The target is a histidine phosphatase family protein from Bacillota.

Target sequence: MNIYLLRHGQTDMNRYGIFNSYTDIELNDSGRKQAELLGKRMMNYNIDIIYSSDLGRVAETSEIINAYTDTEIIFKEELREINMGAWETLSVEQRYINDEAYASEWHKHLEDLPYPNGECGRDVSRRAMRVIDEIKKKQYENVAIVTSGGTIKILLCEILGLEQYKRFNMQIDNCSISIVSYDIQNNKQIVKCINDTGHLENLIQQYGI

Starting binder sequence: DAERNRRFLESMARRFAEYSQQIVADFGDKHPKEMERALRDLLKVYLVQFENFFMRHFGPQFRGHFDFF

Structure prediction before any mutation:
């Protein structure tokens, strides 16, 4: 079984250095172009089903991809981005204004500290891994999971046995592809690919991701 | 706390002005429609931030979006 971890397309929050989780902002034009190129790429993988976060930017990305893969989309709240709590829609500067001491410790990335009034990486791992465990019990060969950058990093940390604060050492671009292969019979898992953007080459040169 | 709220709003206003000035410099009189669109998109982003600031500081009864531009 192959699981394709797909990040949603770009939003204007990403462009202006504002971090959002549950605040639902639509894809921008670049984000929709990214999703179309991703959908065309995903035709090559014989995708049996799409599991998607229910956040609007992710749902829109999934719908655009599915115009090419023509399969079922199952929406899961468990696949939402990490809850940023009091830091929802704040820039890094504004996090320090909110709580300088906590922001200083949090940005060291030396332990899995929660966002204030939000989630830590372990909280997301527990809920998102329930979806992975559900998928592993099914008879699918190729599964797409469409979600957010933080959630993909958290899943990869869990799969690789890394501490959740190590997720900040990964780059996961908008509409990138990361691939995990599961050998269900031998209970083995392999991370085959992280952050493949080959289908976005012209967009990267023209707009950046 | 009034001082933290003032600093937050000043940070928001300064970043908006900086991004606005960059958009004007990037597009200027040569690309007026692209400039207008980029300024509208920037404003939409900052209105969302402002609304979330109000939700945190004035309570959950403040539920509207400031989507009026």
């Amino acid at each position: 079984m192959n699981i394709y971890l797909l990040r949603h397309g770009q939003t204007d929050m990403n462009r202006y250095g504002i971090f959002n989780s549950y605040t639902d902002i639509e894809l921008n034009d670049s984000g929709r172009k990214q999703a179309e190129l991703l959908g065309k790429r995903m035709m090559n993988y014989n995708i049996d089903i799409i599991y998607s976060s229910d956040l609007g930017r992710v749902a829109e990305t999934s719908e655009i991809i599915n115009a090419y893969t023509d399969t079922e989309i199952i929406f899961k709240e468990e696949l939402r981005e990490i809850n940023m709590g009091a830091w929802e829609t704040l820039s890094v500067e504004q996090r320090y204004i909110n709580d300088e001491a906590y922001a200083s410790e949090w940005h060291k990335h030396l332990e899995d500290l929660p966002y204030p009034n939000g989630e830590c990486g372990r909280d997301v791992s527990r809920r998102a891994m329930r979806v992975i465990d559900e998928i592993k019990k099914k008879q699918y060969e190729n599964v797409a999971i469409v979600t957010s950058g933080g959630t993909i990093k958290i899943l990869l940390c869990e799969i690789l046995g890394l501490e959740q604060y190590k997720r900040f050492n990964m780059q996961i671009d908008n509409c990138s592809i990361s691939i995990v292969s599961y050998d269900i019979q031998n209970n083995k898992q392999i991370v085959k690919c992280i952050n493949d953007t080959g289908h976005l080459e012209n967009l990267i040169q023209q707009y950046g991701i | 706390d009034a001082e933290r709220n003032r600093r937050f709003l000043e940070s928001m206003a300064r970043r908006f002005a900086e991004y606005s000035q960059q958009i004007v410099a990037d597009f200027g009189d040569k690309h007026p429609k692209e400039m207008e669109r980029a300024l509208r998109d920037l404003l939409k982003v900052y209105l969302v931030q402002f609304e979330n600031f109000f939700m945190r500081h004035f309570g959950p009864q403040f539920r509207g979006h400031f989507d009026f531009f």

All structures and binding effects are predicted rather than measured, and may be mistaken.

## Round 1: V45E+R56K

The predicted effect of V45E+R56K on binding is strongly detrimental. In the starting binder, the first parent, Val45 of helix 2 packs against target Asp12, Met13 and Tyr16, while Arg56 hydrogen-bonds to the target backbone. The variant cannot be placed reliably. Burying a carboxylate near target Asp12 is a plausible cause, although the two mutations are not separated.

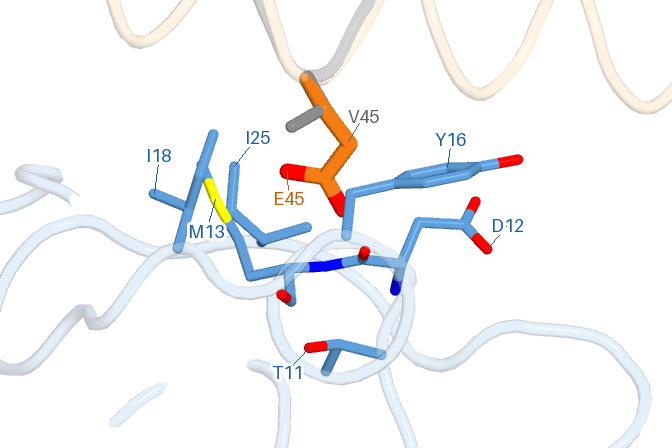
V45E overlaid on the parent's pose, with the old side chain gray, the new one orange, and target residues including Asp12, Met13 and Tyr16 blue. These views use one predicted model apiece and draw its polar contacts as dashes; the description keeps to bonds found in a majority of the models.

## Round 2: R15D

The R15D variant is a stronger predicted binder than the parent and replaces it. On helix 1, the binder's Arg15 touches target Ser91 and hydrogen-bonds to the Tyr16 backbone. Asp15 instead lies near the like charge of target Glu93, which cannot explain the gain. The benefit may come from a shifted pose that brings binder Phe8, Tyr19 and Gln22 against target Asn98, Ile18 and Tyr16, respectively.

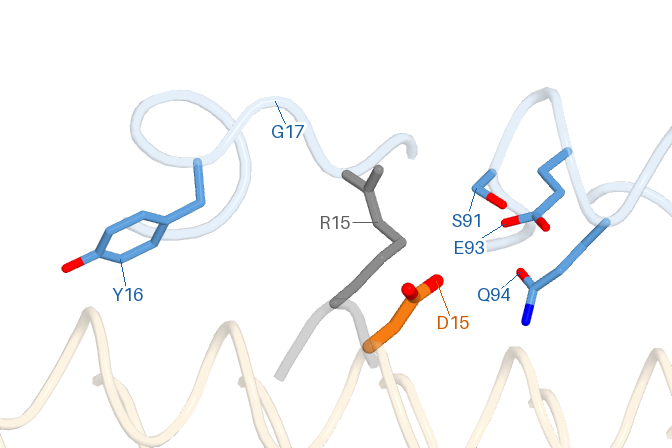
R15D with target Tyr16, Ser91 and Glu93.

## Round 3: Y19E+R40K

The sequence containing Y19E+R40K is predicted to bind with about unchanged tightness, so the parent stays. Binder position 19 keeps its contact with target Ile18 but loses Tyr16, and Lys40 only grazes target Glu26, the salt-bridge partner of Arg40. Neither lost contact appears essential.

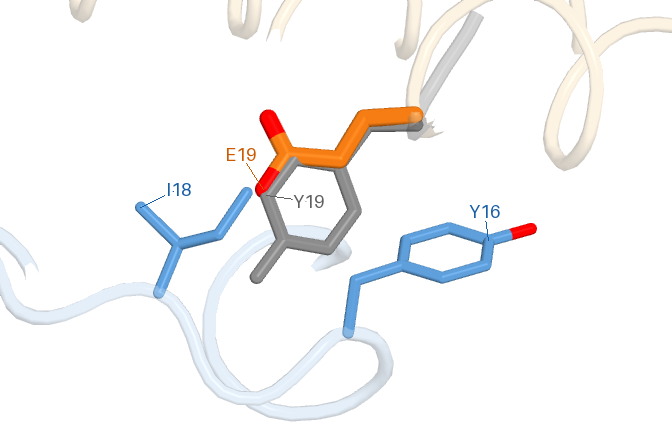
Y19E with target Tyr16 and Ile18.

## Round 4: G64H

The computed effect of G64H is neutral, and it is not kept. Neither glycine nor histidine at this binder loop position makes a lasting contact with the target.

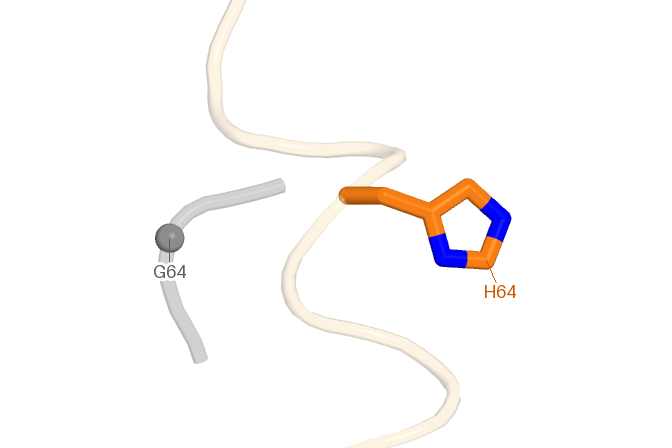
G64H with the parent overlaid on the new pose and no target residue close enough to draw.

## Round 5: F8A+I23Y

The F8A+I23Y variant is a far weaker predicted binder than the parent. Phe8, on binder helix 1, rests against target Leu90, Gln94 and Asn98, whereas alanine scarcely reaches Ile97 and Asn98. Binder position 23 contacts target Tyr16 either way, so losing the Phe8 ring is the likelier cause.

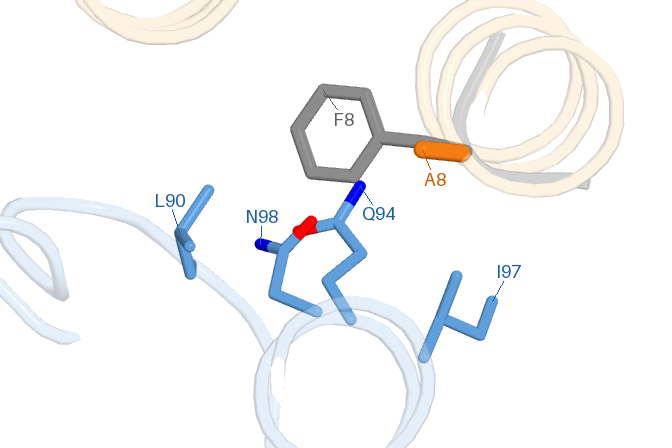
F8A with target Leu90, Gln94, Ile97 and Asn98.

## Round 6: D41E+R56M

With D41E+R56M, the binder is expected to hold the target about as tightly as the parent, which stays. Like aspartate, binder Glu41 packs against target Ile25 and hydrogen-bonds to the Glu26 backbone, close to that residue's negative charge. Binder position 56 is only marginally in contact before and after.

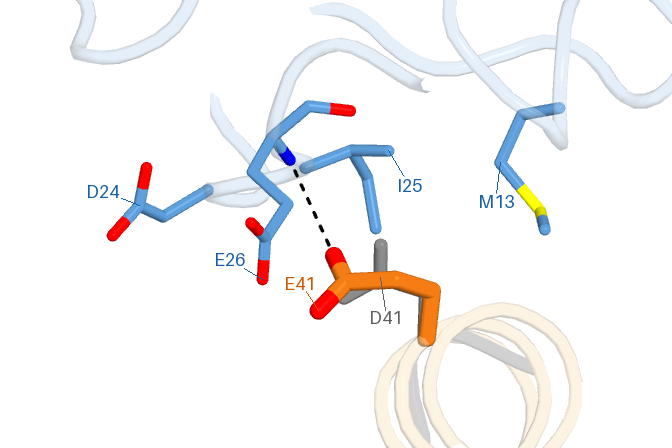
D41E with target Ile25 and Glu26.

## Round 7: F27N+K44A

The modelled effect of F27N+K44A is detrimental. Alanine removes the hydrogen bond from binder Lys44 to the target's Asp24 backbone, while Asn27 replaces a ring that skims target Asp12 and Tyr16 and makes little contact itself. Either could contribute, and hydrogen bonds around target Gln94 also rearrange.

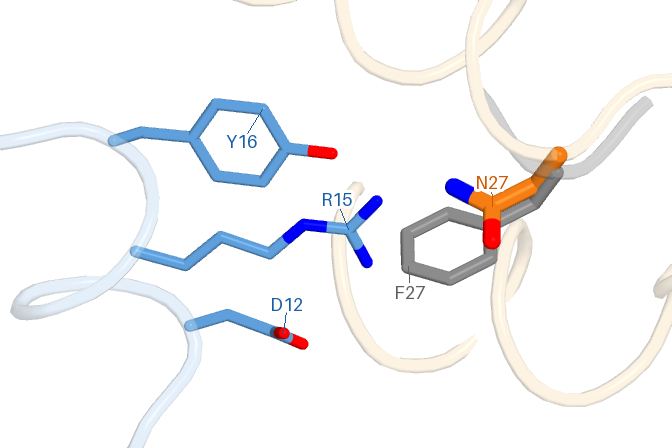
F27N with target Asp12, Arg15 and Tyr16.

## Round 8: V45A

The V45A variant is about equal to the parent in predicted binding and is not kept. Binder Val45 touches target Met13, Ile18 and Thr89; alanine retains only Thr89 and adds a backbone hydrogen bond to it. This tolerance suggests that round 1 suffers from more than lost valine packing.

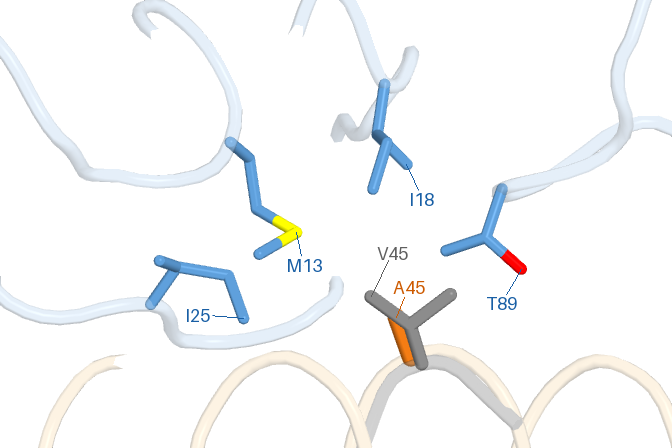
V45A with target Met13, Ile18 and Thr89.

## Round 9: R4Q+R56W

The sequence containing R4Q+R56W binds with little change in computed tightness, leaving the parent in place. Binder Arg4 lies against target Ile97 and Asn98, and glutamine hydrogen-bonds to their backbone. Binder Trp56 turns a glancing contact into packing against target Ala86, Asn98 and Pro116, without evident benefit.

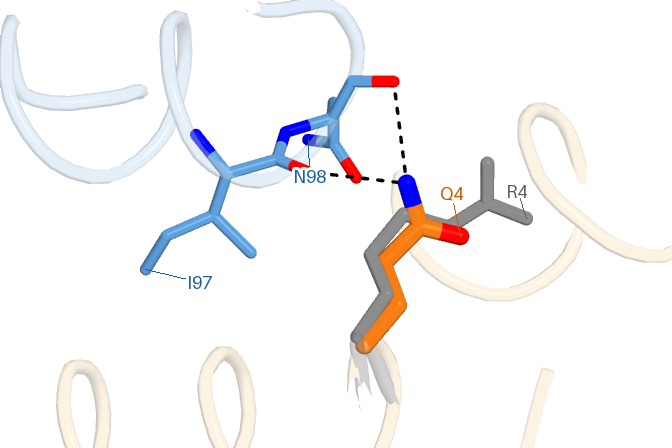
R4Q with target Ile97 and Asn98.

## Round 10: Q22K+F27Y

The predicted effect of Q22K+F27Y is favorable, and both mutations are carried forward. Lys22 preserves the binder's packing against target Tyr16. Where Phe27 hardly meets the target, Tyr27 hydrogen-bonds to target Asp12 and Arg15, and binder Asp26 also settles against that arginine. The added hydroxyl suits this charged patch and may outweigh a lost salt bridge between binder Arg37 and target Asp29, though neither mutation is tested alone.

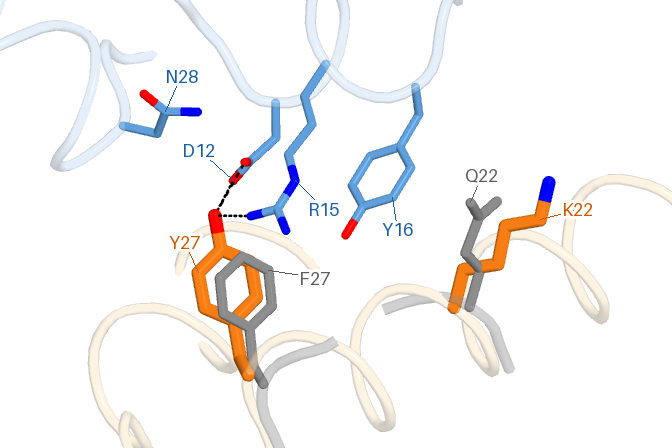
Q22K+F27Y with target Asp12, Arg15 and Tyr16.

## Round 11: D26E+A38R

The D26E+A38R variant is a much weaker binder than the parent in the model. Binder Glu26 keeps the salt bridge to target Arg15 but loses aspartate's packing and its hydrogen bond to Tyr16. Binder Arg38 gains a salt bridge to target Asp12, while binder Tyr27 loses its hydrogen bond there. The larger side chains may disrupt this polar network.

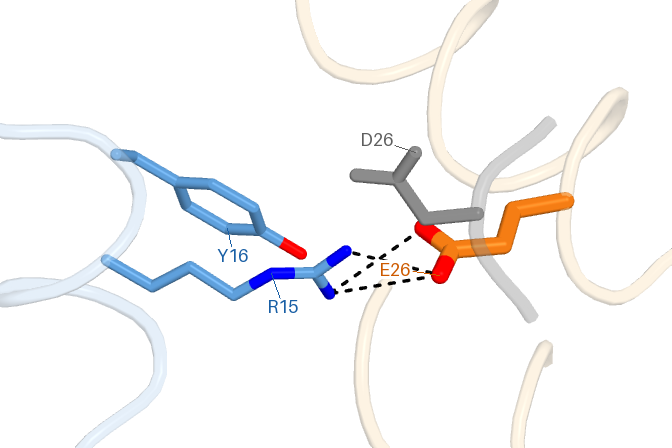
D26E with target Arg15 and Tyr16.

## Round 12: R4I+A38R

The sequence containing R4I+A38R is predicted to bind far more loosely. Binder position 4 keeps target Ile97 but loses Asn98. Arg38 again pairs with target Asp12, now near the like charge of target Arg15, which loses its salt bridge to binder Asp26. Shared by two large losses, A38R is the likely cause, although it is not isolated.

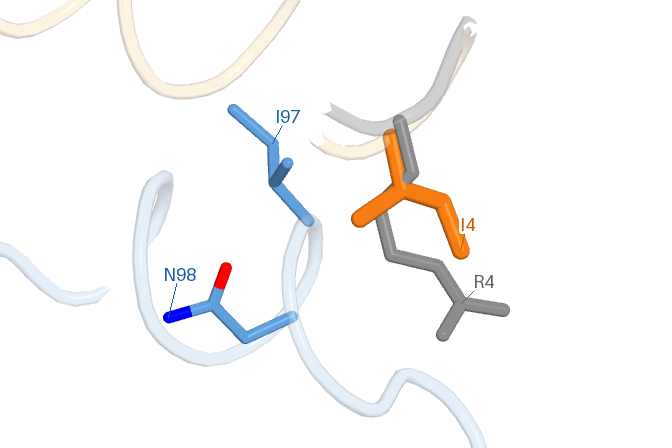
R4I with target Ile97 and Asn98.

## Round 13: D15E+H57V

The computed effect of D15E+H57V is favorable, making this variant the parent. Longer by one methylene, binder Glu15 hydrogen-bonds to target Ser91 and packs against Gln94, though it remains near Glu93. Binder Ser11 switches its hydrogen bond from target Glu93 to Gln94. Position 57 has no persistent target contact, so the added reach is the more plausible, if unproven, explanation.

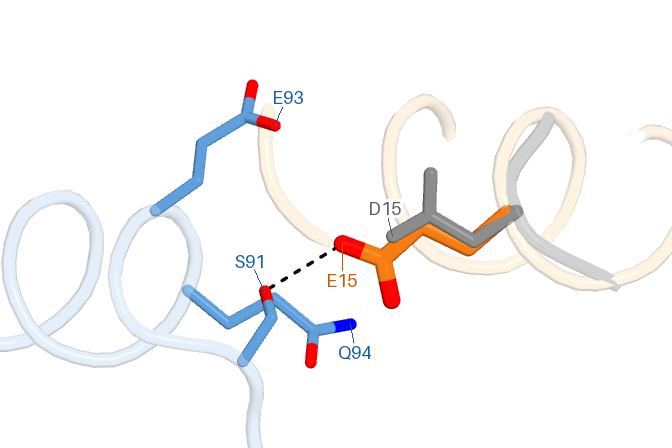
D15E with target Ser91, Glu93 and Gln94.

## Round 14: E34Y

The E34Y variant differs little from the parent in predicted binding and is not kept. On binder helix 2, tyrosine replaces a like-charge contact with target Asp29 by a hydrogen bond. The contacts do not explain why this brings no gain.

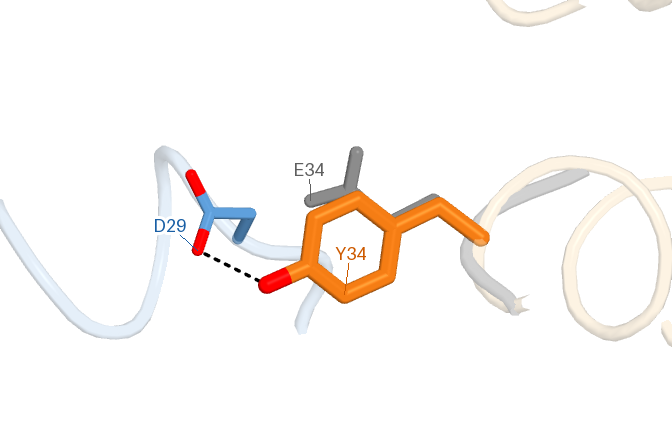
E34Y with target Asp29.

## Round 15: R7K+E15Y

The sequence containing R7K+E15Y is expected to bind about as tightly as the parent, which stays. Binder Lys7 keeps arginine's contact with target Ile97. Binder Tyr15 trades the hydrogen bond to target Ser91 for one to Glu93 and packs against Ser91 and Gln94, suggesting that this position needs no negative charge.

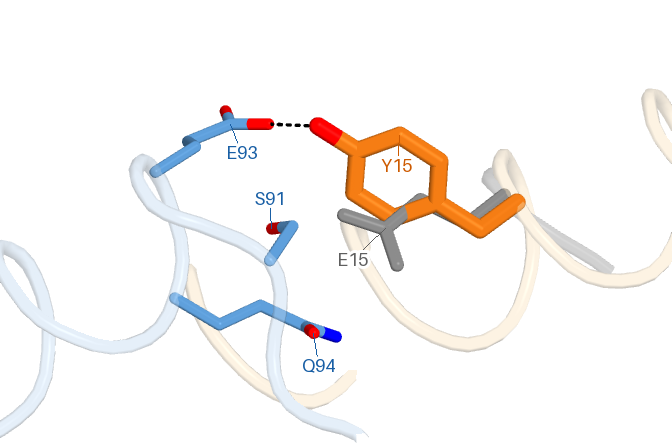
E15Y with target Ser91, Glu93 and Gln94.

## Round 16: R7M+V48I

The modelled effect of R7M+V48I is neutral, and neither is kept. Binder Met7 still rests on target Ile97, so chain packing probably matters more there than charge. Binder position 48 exchanges target Thr89 for Thr23.

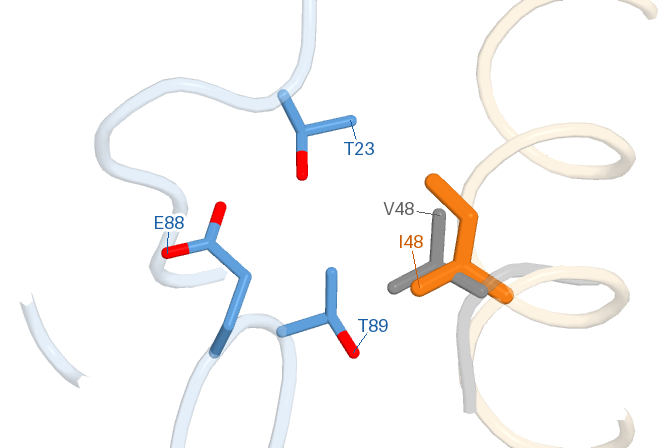
V48I with target Thr23, Glu88 and Thr89.

## Round 17: R40H

The R40H variant is a far weaker predicted binder than the parent. Histidine loses the salt bridge to target Glu26, the pose shifts, and helix 1 gives up packing contacts with target Tyr16, Ile18 and Gln94. That bridge also disappears in rounds 3 and 6 without net cost, so the wider rearrangement is the likelier cause.

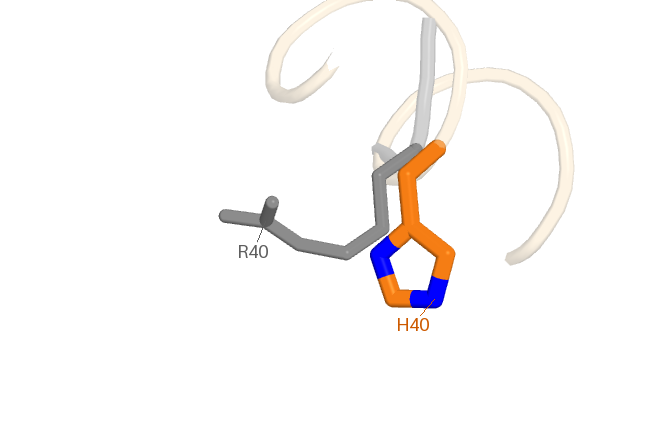
R40H with the parent overlaid on the new pose and no target residue near enough to show.

## Round 18: F8K+E15Q

The sequence containing F8K+E15Q is predicted to bind much more loosely. In the parent, Phe8 covers target Leu90, Gln94, Ile97 and Asn98, and Glu15 hydrogen-bonds to target Ser91. The variant has no reliable pose to compare, but lysine probably suits this partly hydrophobic patch poorly, consistent with round 5.

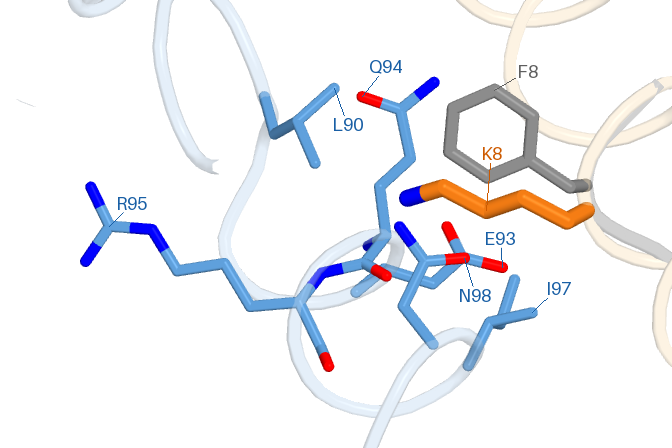
F8K overlaid on the parent's pose, with target Leu90, Gln94, Ile97 and Asn98.

## Final design and target preferences

The best design is that of round 13. It carries R15E+Q22K+F27Y+H57V relative to the start and is predicted to bind far more strongly, with a confidently modelled interface.

Final binder sequence: DAERNRRFLESMAREFAEYSQKIVADYGDKHPKEMERALRDLLKVYLVQFENFFMRVFGPQFRGHFDFF

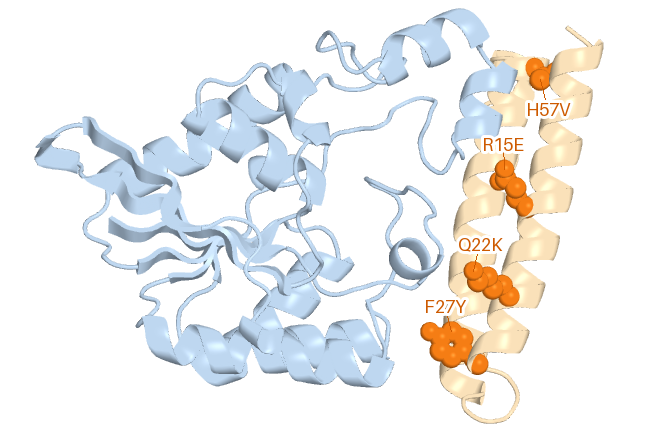
The final complex, with the target pale blue, the binder pale orange and side chains that differ from the start as orange spheres.

The predictions favor a binder whose first helix spans two target patches. Against target Leu90 to Asn98, they favor phenylalanine at position 8 and, at 15, glutamate or tyrosine reaching target Ser91 and Gln94. Against target Asp12, Arg15 and Tyr16, they favor the hydrogen bonding of binder Asp26 and Tyr27, with a small residue nearby at 38.

On helix 2, the favored designs keep arginine or lysine at 40, Lys44 against the target backbone and a small nonpolar residue at 45. Binder positions 4, 7, 19, 34, 48, 56 and 64 appear more permissive. The predictions disfavor histidine at 40 and, on the less direct evidence of paired mutations, losing the ring at 8, arginine at 38 and glutamate at 45.